The target is NifU-like protein 2, chloroplast, from Theileria orientalis, possibly just one domain of it.

Target sequence: MELNEKNVEGVFDLIRPQLSSDGGGINLCKIVDNEIFVKFTGSCIGCPYRSTTLKEAIENNLTKFLKSPNGRPICVKVLESDN

Starting nanobody, numbered sequentially along the chain: QVQLVESGGGVVQPGRSLRLSCAASGSTSYIFLMGWYRQAPGKQRELVASIFVRVGAANYADSVKGRFTISRDNSKNTMYLQMNSLKPEDTAVYYCYAIDARPPGPFTFEYTDYWGQGTQVTVSS

Computed backbone of the complex, before any changes:
């Protein structure tokens, strides 16, 4: 499937129940080629160990269903949120 | 387990319409993605359309964009493919498929593919 906002939101829906049960969430900010920019919300903000593991999980799920537009691996970039 | 049952295939003239149905039953609460593949004789199976079950985002092969519409009735666990302006090139066996995503651990998923038996669509004069 194409790498676009609607399909990224479709894949994000896999992880949102687990994020919500922890009191957190994820926002898609933008897509630039193979790079997906996101912000975590709620209790997910500022947890360093979680951001690396969660980033890799998101990348794995995106790569399973969506096609990179330039052949490079799909990469998630976590933007910093102010608490 | 998930069972998928297709219906609605048949023989039609070019330019006509058909609507395929796929009823899902069994342990359906983890179905994440549903869709349609087709396979013409001597060709490889190809994706026609897919839909993310919860958000409703749909995707189409270029060859069917603007002619086919995928939709889902959540209350009946039934997916539809509306096929308009049918062409001889659309002749194939159409398979319903679904992807089950079960979380064995934090943010990890085991994906299981389910396939229907197929329904024949033939477009000829």
């Amino acid at each position: 499937m194409e790498l676009n906002e609607k399909n990224v939101e479709g894949v994000f829906d896999l992880i949102r129940p687990q994020l919500s049960s922890d009191g957190g969430g994820i926002n898609l900010c933008k897509i630039v080629d193979n790079e997906i920019f996101v912000k975590f919300t709620g209790s997910c903000i500022g947890c360093p160990y979680r951001s690396t593991t969660l980033k890799e999980a998101i990348e794995n799920n995106l790569t399973k269903f969506l096609k990179s537009p330039n052949g490079r691996p799909i990469c998630v970039k976590v933007l910093e949120s102010d608490n | 387990q998930v069972q998928l049952v297709e219906s609605g295939g048949g023989v039609v003239q070019p330019g006509r319409s058909l609507r395929l149905s796929c009823a899902a039953s069994g342990s359906t609460s983890y179905i994440f993605l549903m869709g349609w593949y087709r396979q013409a004789p001597g060709k490889q199976r190809e994706l026609v359309a897919s839909i993310f079950v919860r958000v409703g985002a749909a995707n189409y092969a270029d060859s069917v964009k603007g002619r086919f519409t995928i939709s889902r009735d959540n209350s009946k666990n039934t997916m539809y493919l509306q096929m308009n302006s049918l062409k001889p090139e659309d002749t194939a066996v159409y398979y319903c498929y679904a992807i089950d995503a079960r979380p064995p651990g934090p943010f990890t998923f085991e994906y299981t593919d389910y396939w229907g038996q197929g329904t024949q669509v033939t477009v000829s004069s």

All structures and outcomes here are computed predictions, plausible but untested by measurement.

## Variant 1: positions 52 and 59

Q: How do the binder replacements Phe52Ile and Asn59Asp, in CDR2, affect recognition of the target?

A: Predicted recognition suffers. Ile52 loses the ring's contact with target Val11, while Asp59 gives up a hydrogen bond to target Asn7 and approaches the like-charged Glu2. Either could be costly. The starting design remains the incumbent, the best so far, on which each variant is built.

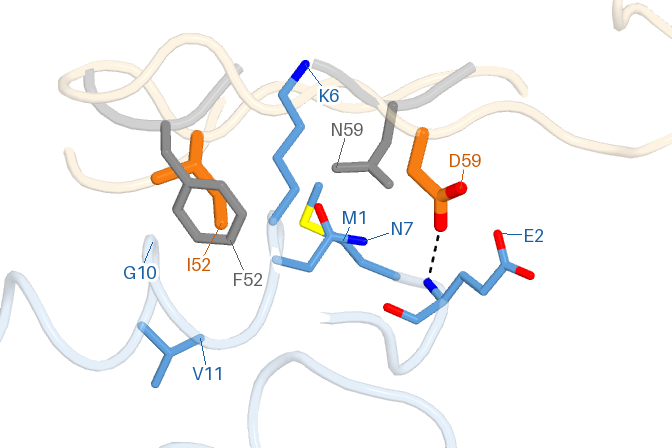
Phe52Ile and Asn59Asp near target Met1, Glu2, Asn7 and Val11, with old side chains gray, new ones orange and target residues blue. Here and below, any dashes link polar atoms that lie close in one sampled model; the discussion ignores those that don't recur across predictions.

## Variant 2: position 54

Q: Would Arg54Lys, in CDR2, disrupt binding?

A: No, modelled binding looks undisturbed. Lysine still rests against target Asp13 but loses the salt bridge, suggesting that this charge pair contributes little. The incumbent keeps arginine.

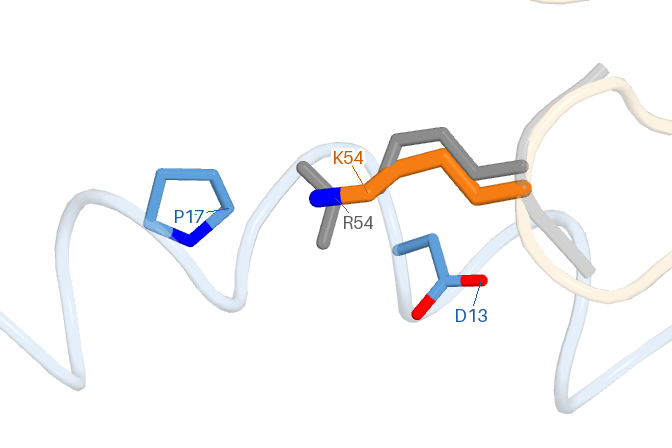
Arg54Lys beside target Asp13 and Pro17.

## Variant 3: position 111

Q: What is your verdict on Tyr111Pro, in CDR3: help, hindrance or neither?

A: A predicted help, and this becomes the incumbent. Proline keeps contact with target Lys64 and Phe65, though tyrosine's contact with Leu14 and hydrogen bond to Asn61 disappear. Proline restricts the backbone, so it may hold the loop in a favorable shape.

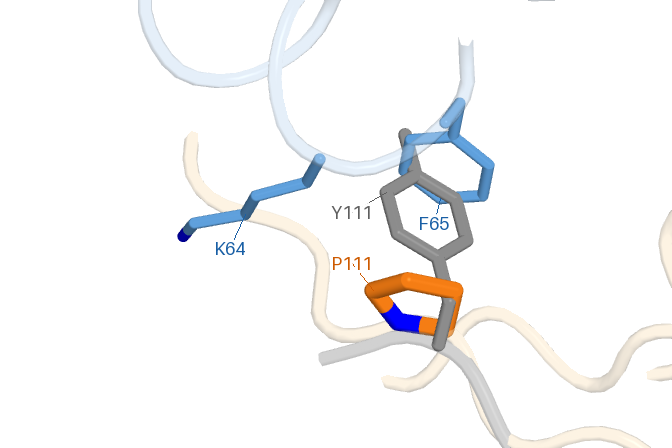
Tyr111Pro with target Lys64 and Phe65, the old binder overlaid on the new pose.

## Variant 4: position 99

Q: Does Ile99Arg, in CDR3, make a better or a worse binder?

A: A worse one, by prediction. Isoleucine lies against target Met1 and Phe65. Arginine hydrogen-bonds to the Phe65 backbone but leaves Met1, and binder Phe32 loses Met1, Gly10 and Val11. A long, charged side chain probably suits this greasy patch poorly.

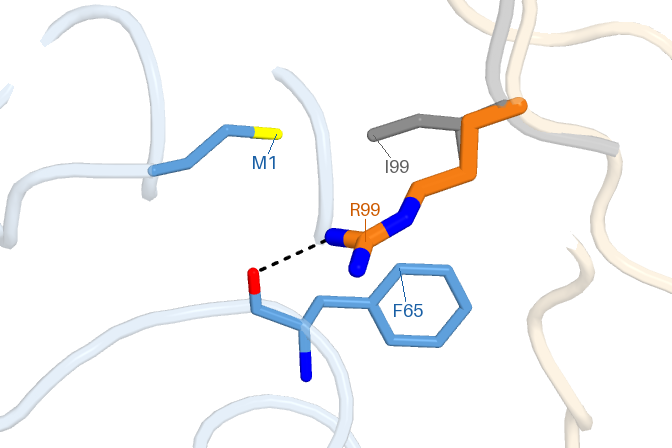
Ile99Arg beside target Met1 and Phe65.

## Variant 5: positions 99 and 109

Q: Are Ile99Leu and Phe109Tyr, both in CDR3, likely to strengthen binding?

A: No, they probably weaken it. Both keep their predecessors' contacts, and Tyr109 adds a hydrogen bond to the backbone of target Leu14. Binder Phe32 does lose target Val11, but the contacts offer no clear explanation, and neither replacement can be singled out.

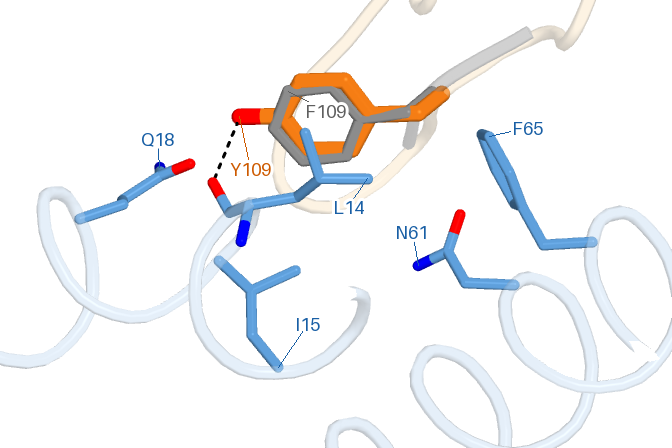
Phe109Tyr among target Leu14, Ile15, Asn61 and Phe65.

## Variant 6: position 109

Q: What does Phe109Ile do to recognition?

A: Predicted recognition suffers badly. Isoleucine still touches target Leu14 and Ile15, but loses Phe65 and the backbone hydrogen bond to Asn61, and the binder shifts. Hydrophobicity alone seems insufficient: spanning these target helices may take the ring's reach and flat shape.

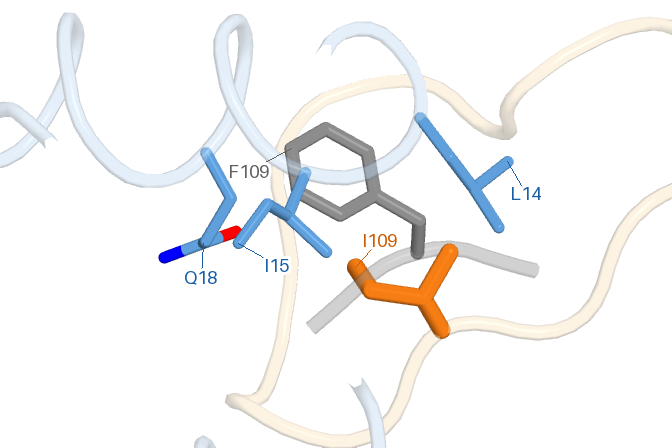
Phe109Ile near target Leu14, Ile15 and Gln18, the old binder overlaid on the new pose.

## Variant 7: positions 101 and 107

Q: Would Ala101Pro and Phe107Leu, in CDR3, disrupt binding?

A: Yes, severely, by prediction, and the binder cannot be placed reliably. In the incumbent, Ala101 touches target Leu14 and Phe65, while Phe107 nestles among Ile15, Gln18, Leu19 and Leu54. Proline might distort the loop, or leucine might underfill that site; the pair cannot tell us which.

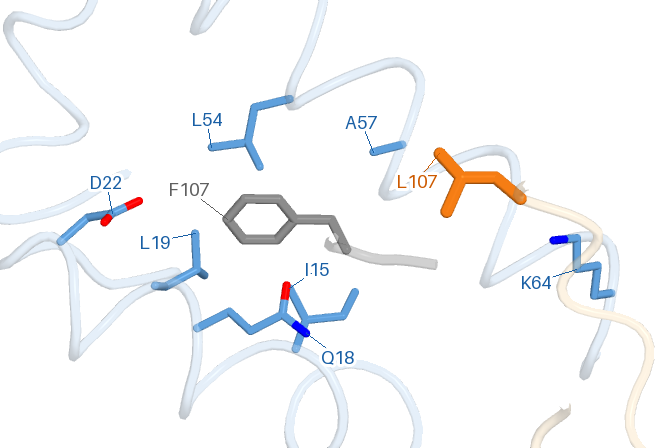
Phe107Leu, overlaid on the earlier design's pose, near target Ile15, Gln18, Leu19 and Leu54.

## Variant 8: position 108

Q: Is Thr108Tyr, in CDR3, a help, a hindrance or neither?

A: A large predicted hindrance. Threonine only grazes target Asn61 and Lys64; tyrosine only grazes Gln18, and the binder moves. Perhaps the bulky ring unsettles the loop between binder Phe107 and Phe109.

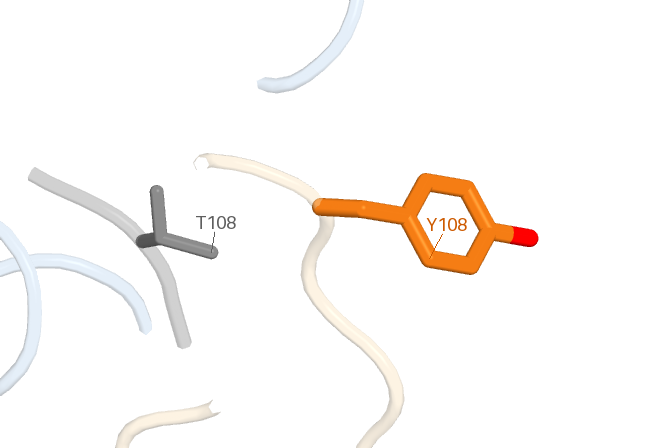
Thr108Tyr, the old binder overlaid on the new pose, with no target residue near enough to draw.

## Variant 9: positions 100 and 111

Q: Do Asp100Gln and Pro111Leu, in CDR3, give a better or a worse binder?

A: The prediction is a worse binder. Position 100 has no lasting contact with the target either way. Leu111 keeps target Lys64 but loses Phe65, and lacks proline's rigidity. That could account for the decline, though Gln100 may also alter the loop.

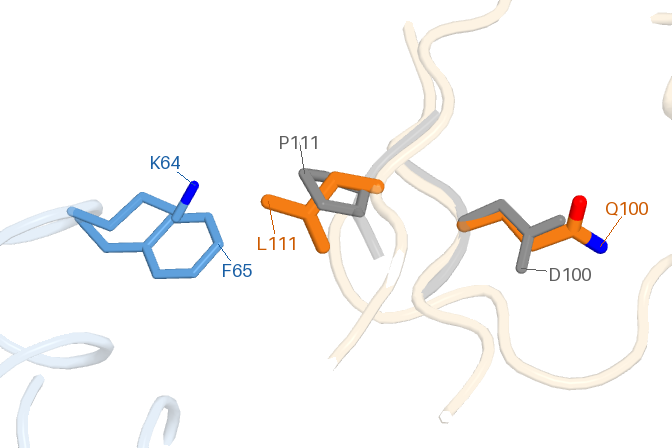
Pro111Leu and Asp100Gln with target Lys64 and Phe65, the old binder overlaid on the new pose.

## Variant 10: positions 107 and 109

Q: Are Phe107Trp and Phe109Trp likely to strengthen binding?

A: No, weaker binding is expected. Trp107 reaches target Tyr49 but leaves Ile15 and Gln18, while Trp109 spreads to Gln18, Leu54 and Ala57 but leaves Phe65. Both positions lose their backbone hydrogen bonds, and the binder is displaced. Together, the larger rings seem too bulky for the original fit.

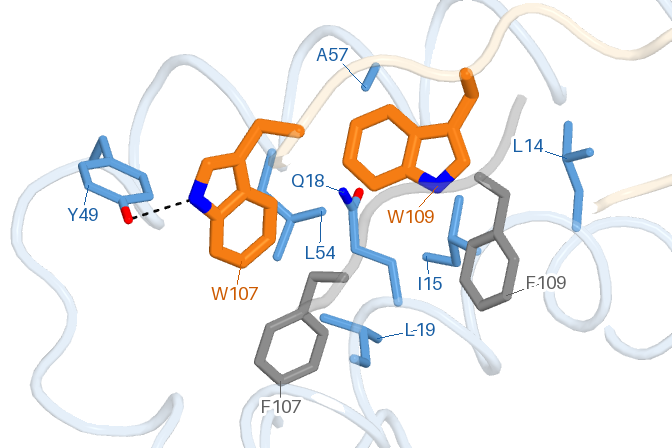
Phe107Trp and Phe109Trp among target Leu14, Ile15, Tyr49 and Leu54, the old binder overlaid on the new pose.

## Variant 11: positions 52 and 111

Q: How do Phe52Tyr and Pro111Ala affect recognition?

A: Predicted recognition suffers greatly, and no dependable binding arrangement emerges. Phe52 lies against target Met1, Lys6, Asn7 and Gly10, where an added hydroxyl might not fit. Alanine, meanwhile, may loosen the loop beside target Lys64 and Phe65. Either or both could be responsible.

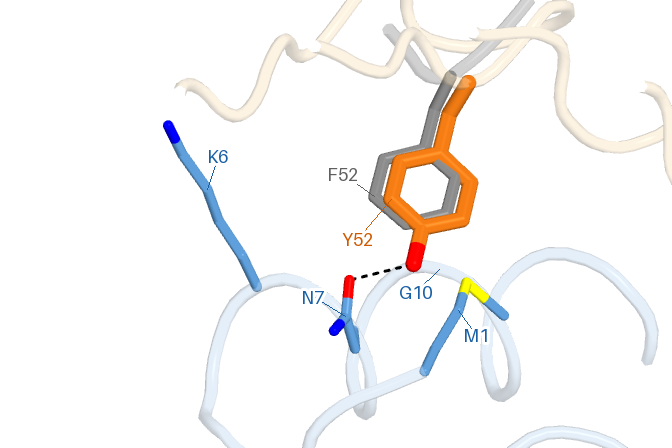
Phe52Tyr with target Met1, Lys6, Asn7 and Gly10.

## Variant 12: position 106

Q: Would Pro106Ile, in CDR3, disrupt binding?

A: Yes, modelled binding is badly disrupted. Both residues merely brush target Gln18, so their own contacts do not explain it. Proline may set the turn that presents binder Phe107.

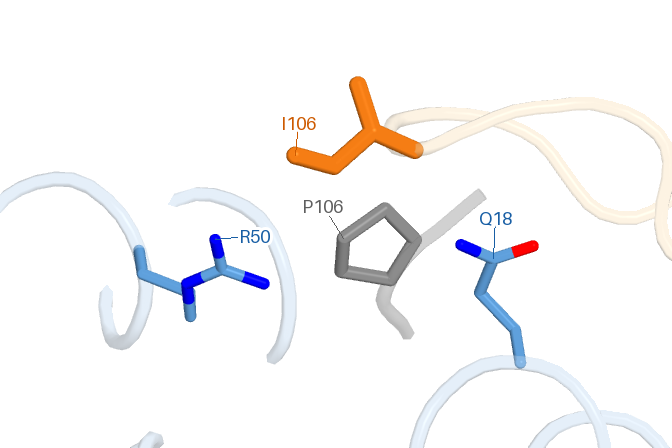
Pro106Ile near target Gln18 and Arg50, the old binder overlaid on the new pose.

## Variant 13: positions 55 and 106

Q: What is your verdict on Val55Ile, in CDR2, together with Pro106Val?

A: A predicted hindrance. Val55 scarcely meets target Asp13, whereas isoleucine reaches Lys6 and Glu9; position 106 still just skims Gln18. The binder repositions, and its Phe32 loses target Met1, Gly10 and Val11. Removing Pro106 is again suspect, although it is not isolated here.

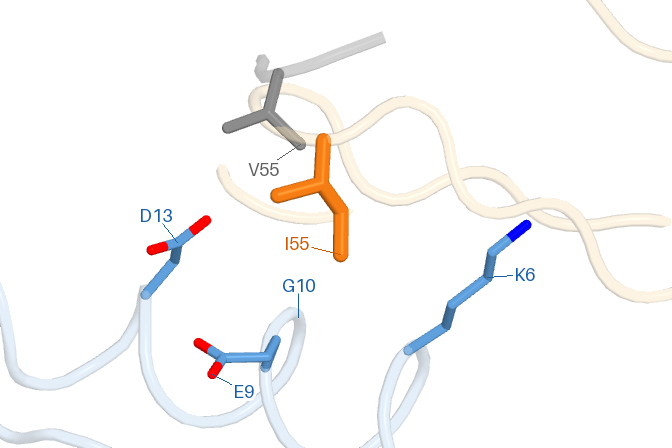
Val55Ile near target Lys6, Glu9, Gly10 and Asp13.

## Variant 14: position 109

Q: Does Phe109Lys make a better or a worse binder?

A: A worse one, as modelled. Lysine holds none of the ring's contacts with target Leu14, Ile15 and Phe65, and the binder shifts. A charge is presumably unwelcome on this nonpolar surface, though the contacts do not explain why isoleucine fares worse still.

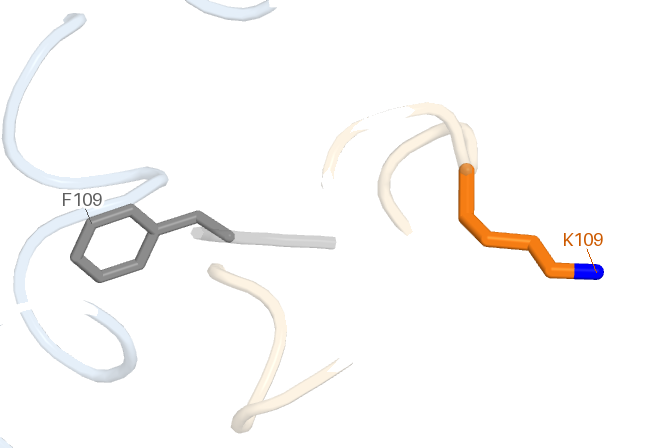
Phe109Lys, the old binder overlaid on the new pose, with no target residue near enough to draw.

## Variant 15: position 59

Q: Is Asn59Asp alone likely to strengthen binding?

A: No, it is probably neutral, and the incumbent keeps asparagine. Aspartate retains the contact with target Lys6 and adds a salt bridge to it, while binder Arg54 loses its bridge to target Asp13. This casts suspicion on Phe52Ile in the first variant, although the incumbent has since changed.

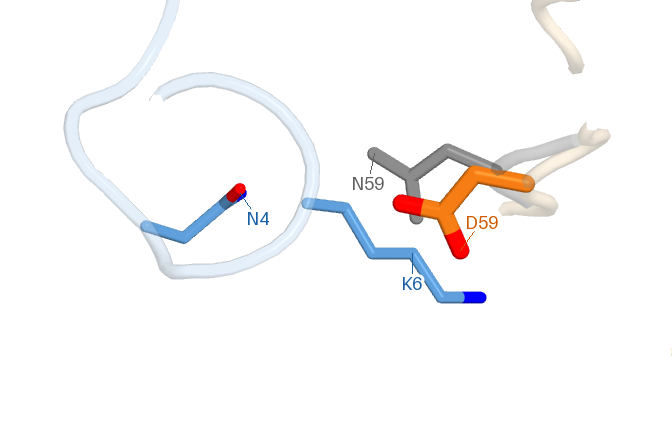
Asn59Asp beside target Asn4 and Lys6.

## Variant 16: positions 59 and 109

Q: What do Asn59Thr and Phe109Tyr do to recognition?

A: Recognition is predicted to suffer. Threonine nearly loses touch with target Lys6, while Tyr109 keeps the ring's contacts and again hydrogen-bonds to the backbone of target Leu14. Both variants with Tyr109 decline, hinting that its hydroxyl does not pay, but it is never tested alone.

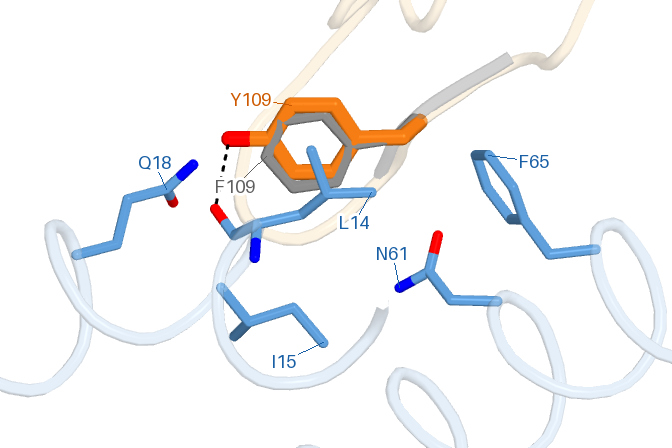
Phe109Tyr with target Leu14, Ile15, Gln18, Asn61 and Phe65.

## Variant 17: positions 31 and 104

Q: Would Ile31Leu, in CDR1, and Pro104Ala, in CDR3, disrupt binding?

A: No, they enhance predicted binding, and this becomes the incumbent. Neither position touches the target consistently, before or after, though binder Leu33 regains target Met1. The loops may settle more favorably, but the contacts explain little, and the credit cannot be divided.

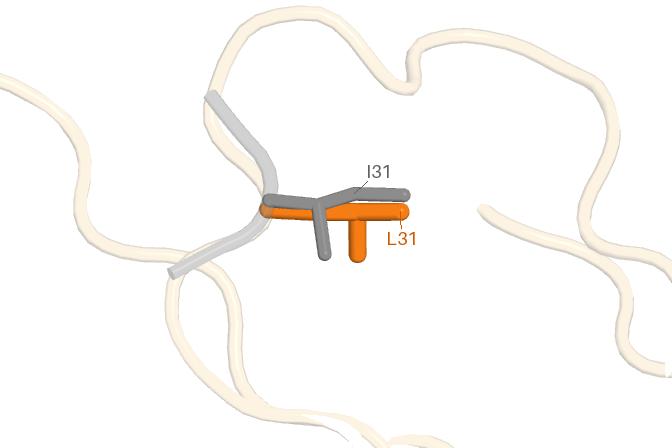
Ile31Leu, with no target residue near enough to draw.

## The resulting design

The best design overall carries Ile31Leu, Pro104Ala and Tyr111Pro. It is predicted to be far better than the start, with moderate confidence in its modelled interface.

Final sequence: QVQLVESGGGVVQPGRSLRLSCAASGSTSYLFLMGWYRQAPGKQRELVASIFVRVGAANYADSVKGRFTISRDNSKNTMYLQMNSLKPEDTAVYYCYAIDARPAGPFTFEPTDYWGQGTQVTVSS

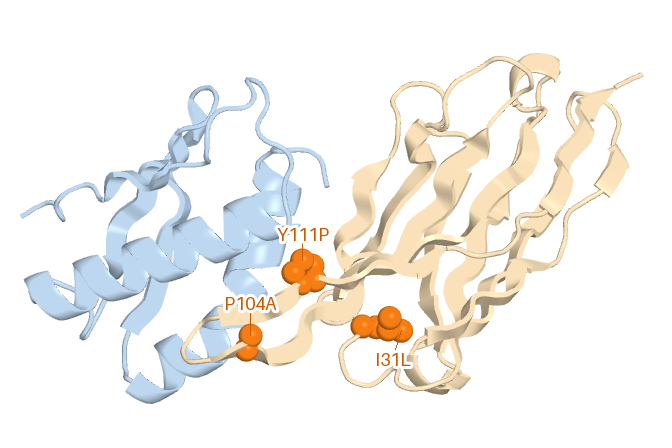
The whole final complex, target pale blue and binder pale orange, with side chains that differ from the start as orange spheres.

## What this target wants

The predictions favor a close-fitting hydrophobic surface laid across the target's helices. Binder Phe107 covers target Ile15, Gln18, Leu19 and Leu54, and Phe109 covers Leu14, Ile15 and Phe65; both make backbone hydrogen bonds to Asn61. Binder Phe32 and Phe52 cover the region around target Met1 and Gly10, while nonpolar Ile99 and Ala101 meet target Phe65. Phenylalanine is the best-supported choice at 109, and also looks safest at 52 and 107, although those change only in pairs.

Loop shape appears to matter too: the predictions favor proline at binder positions 106 and 111, threonine over tyrosine at 108, and Leu31 together with Ala104. Salt bridges from positions 54 and 59 seem optional. They argue against positive charge at 99 or 109, against paired tryptophans at 107 and 109, and against chasing an extra hydrogen bond at the expense of packing.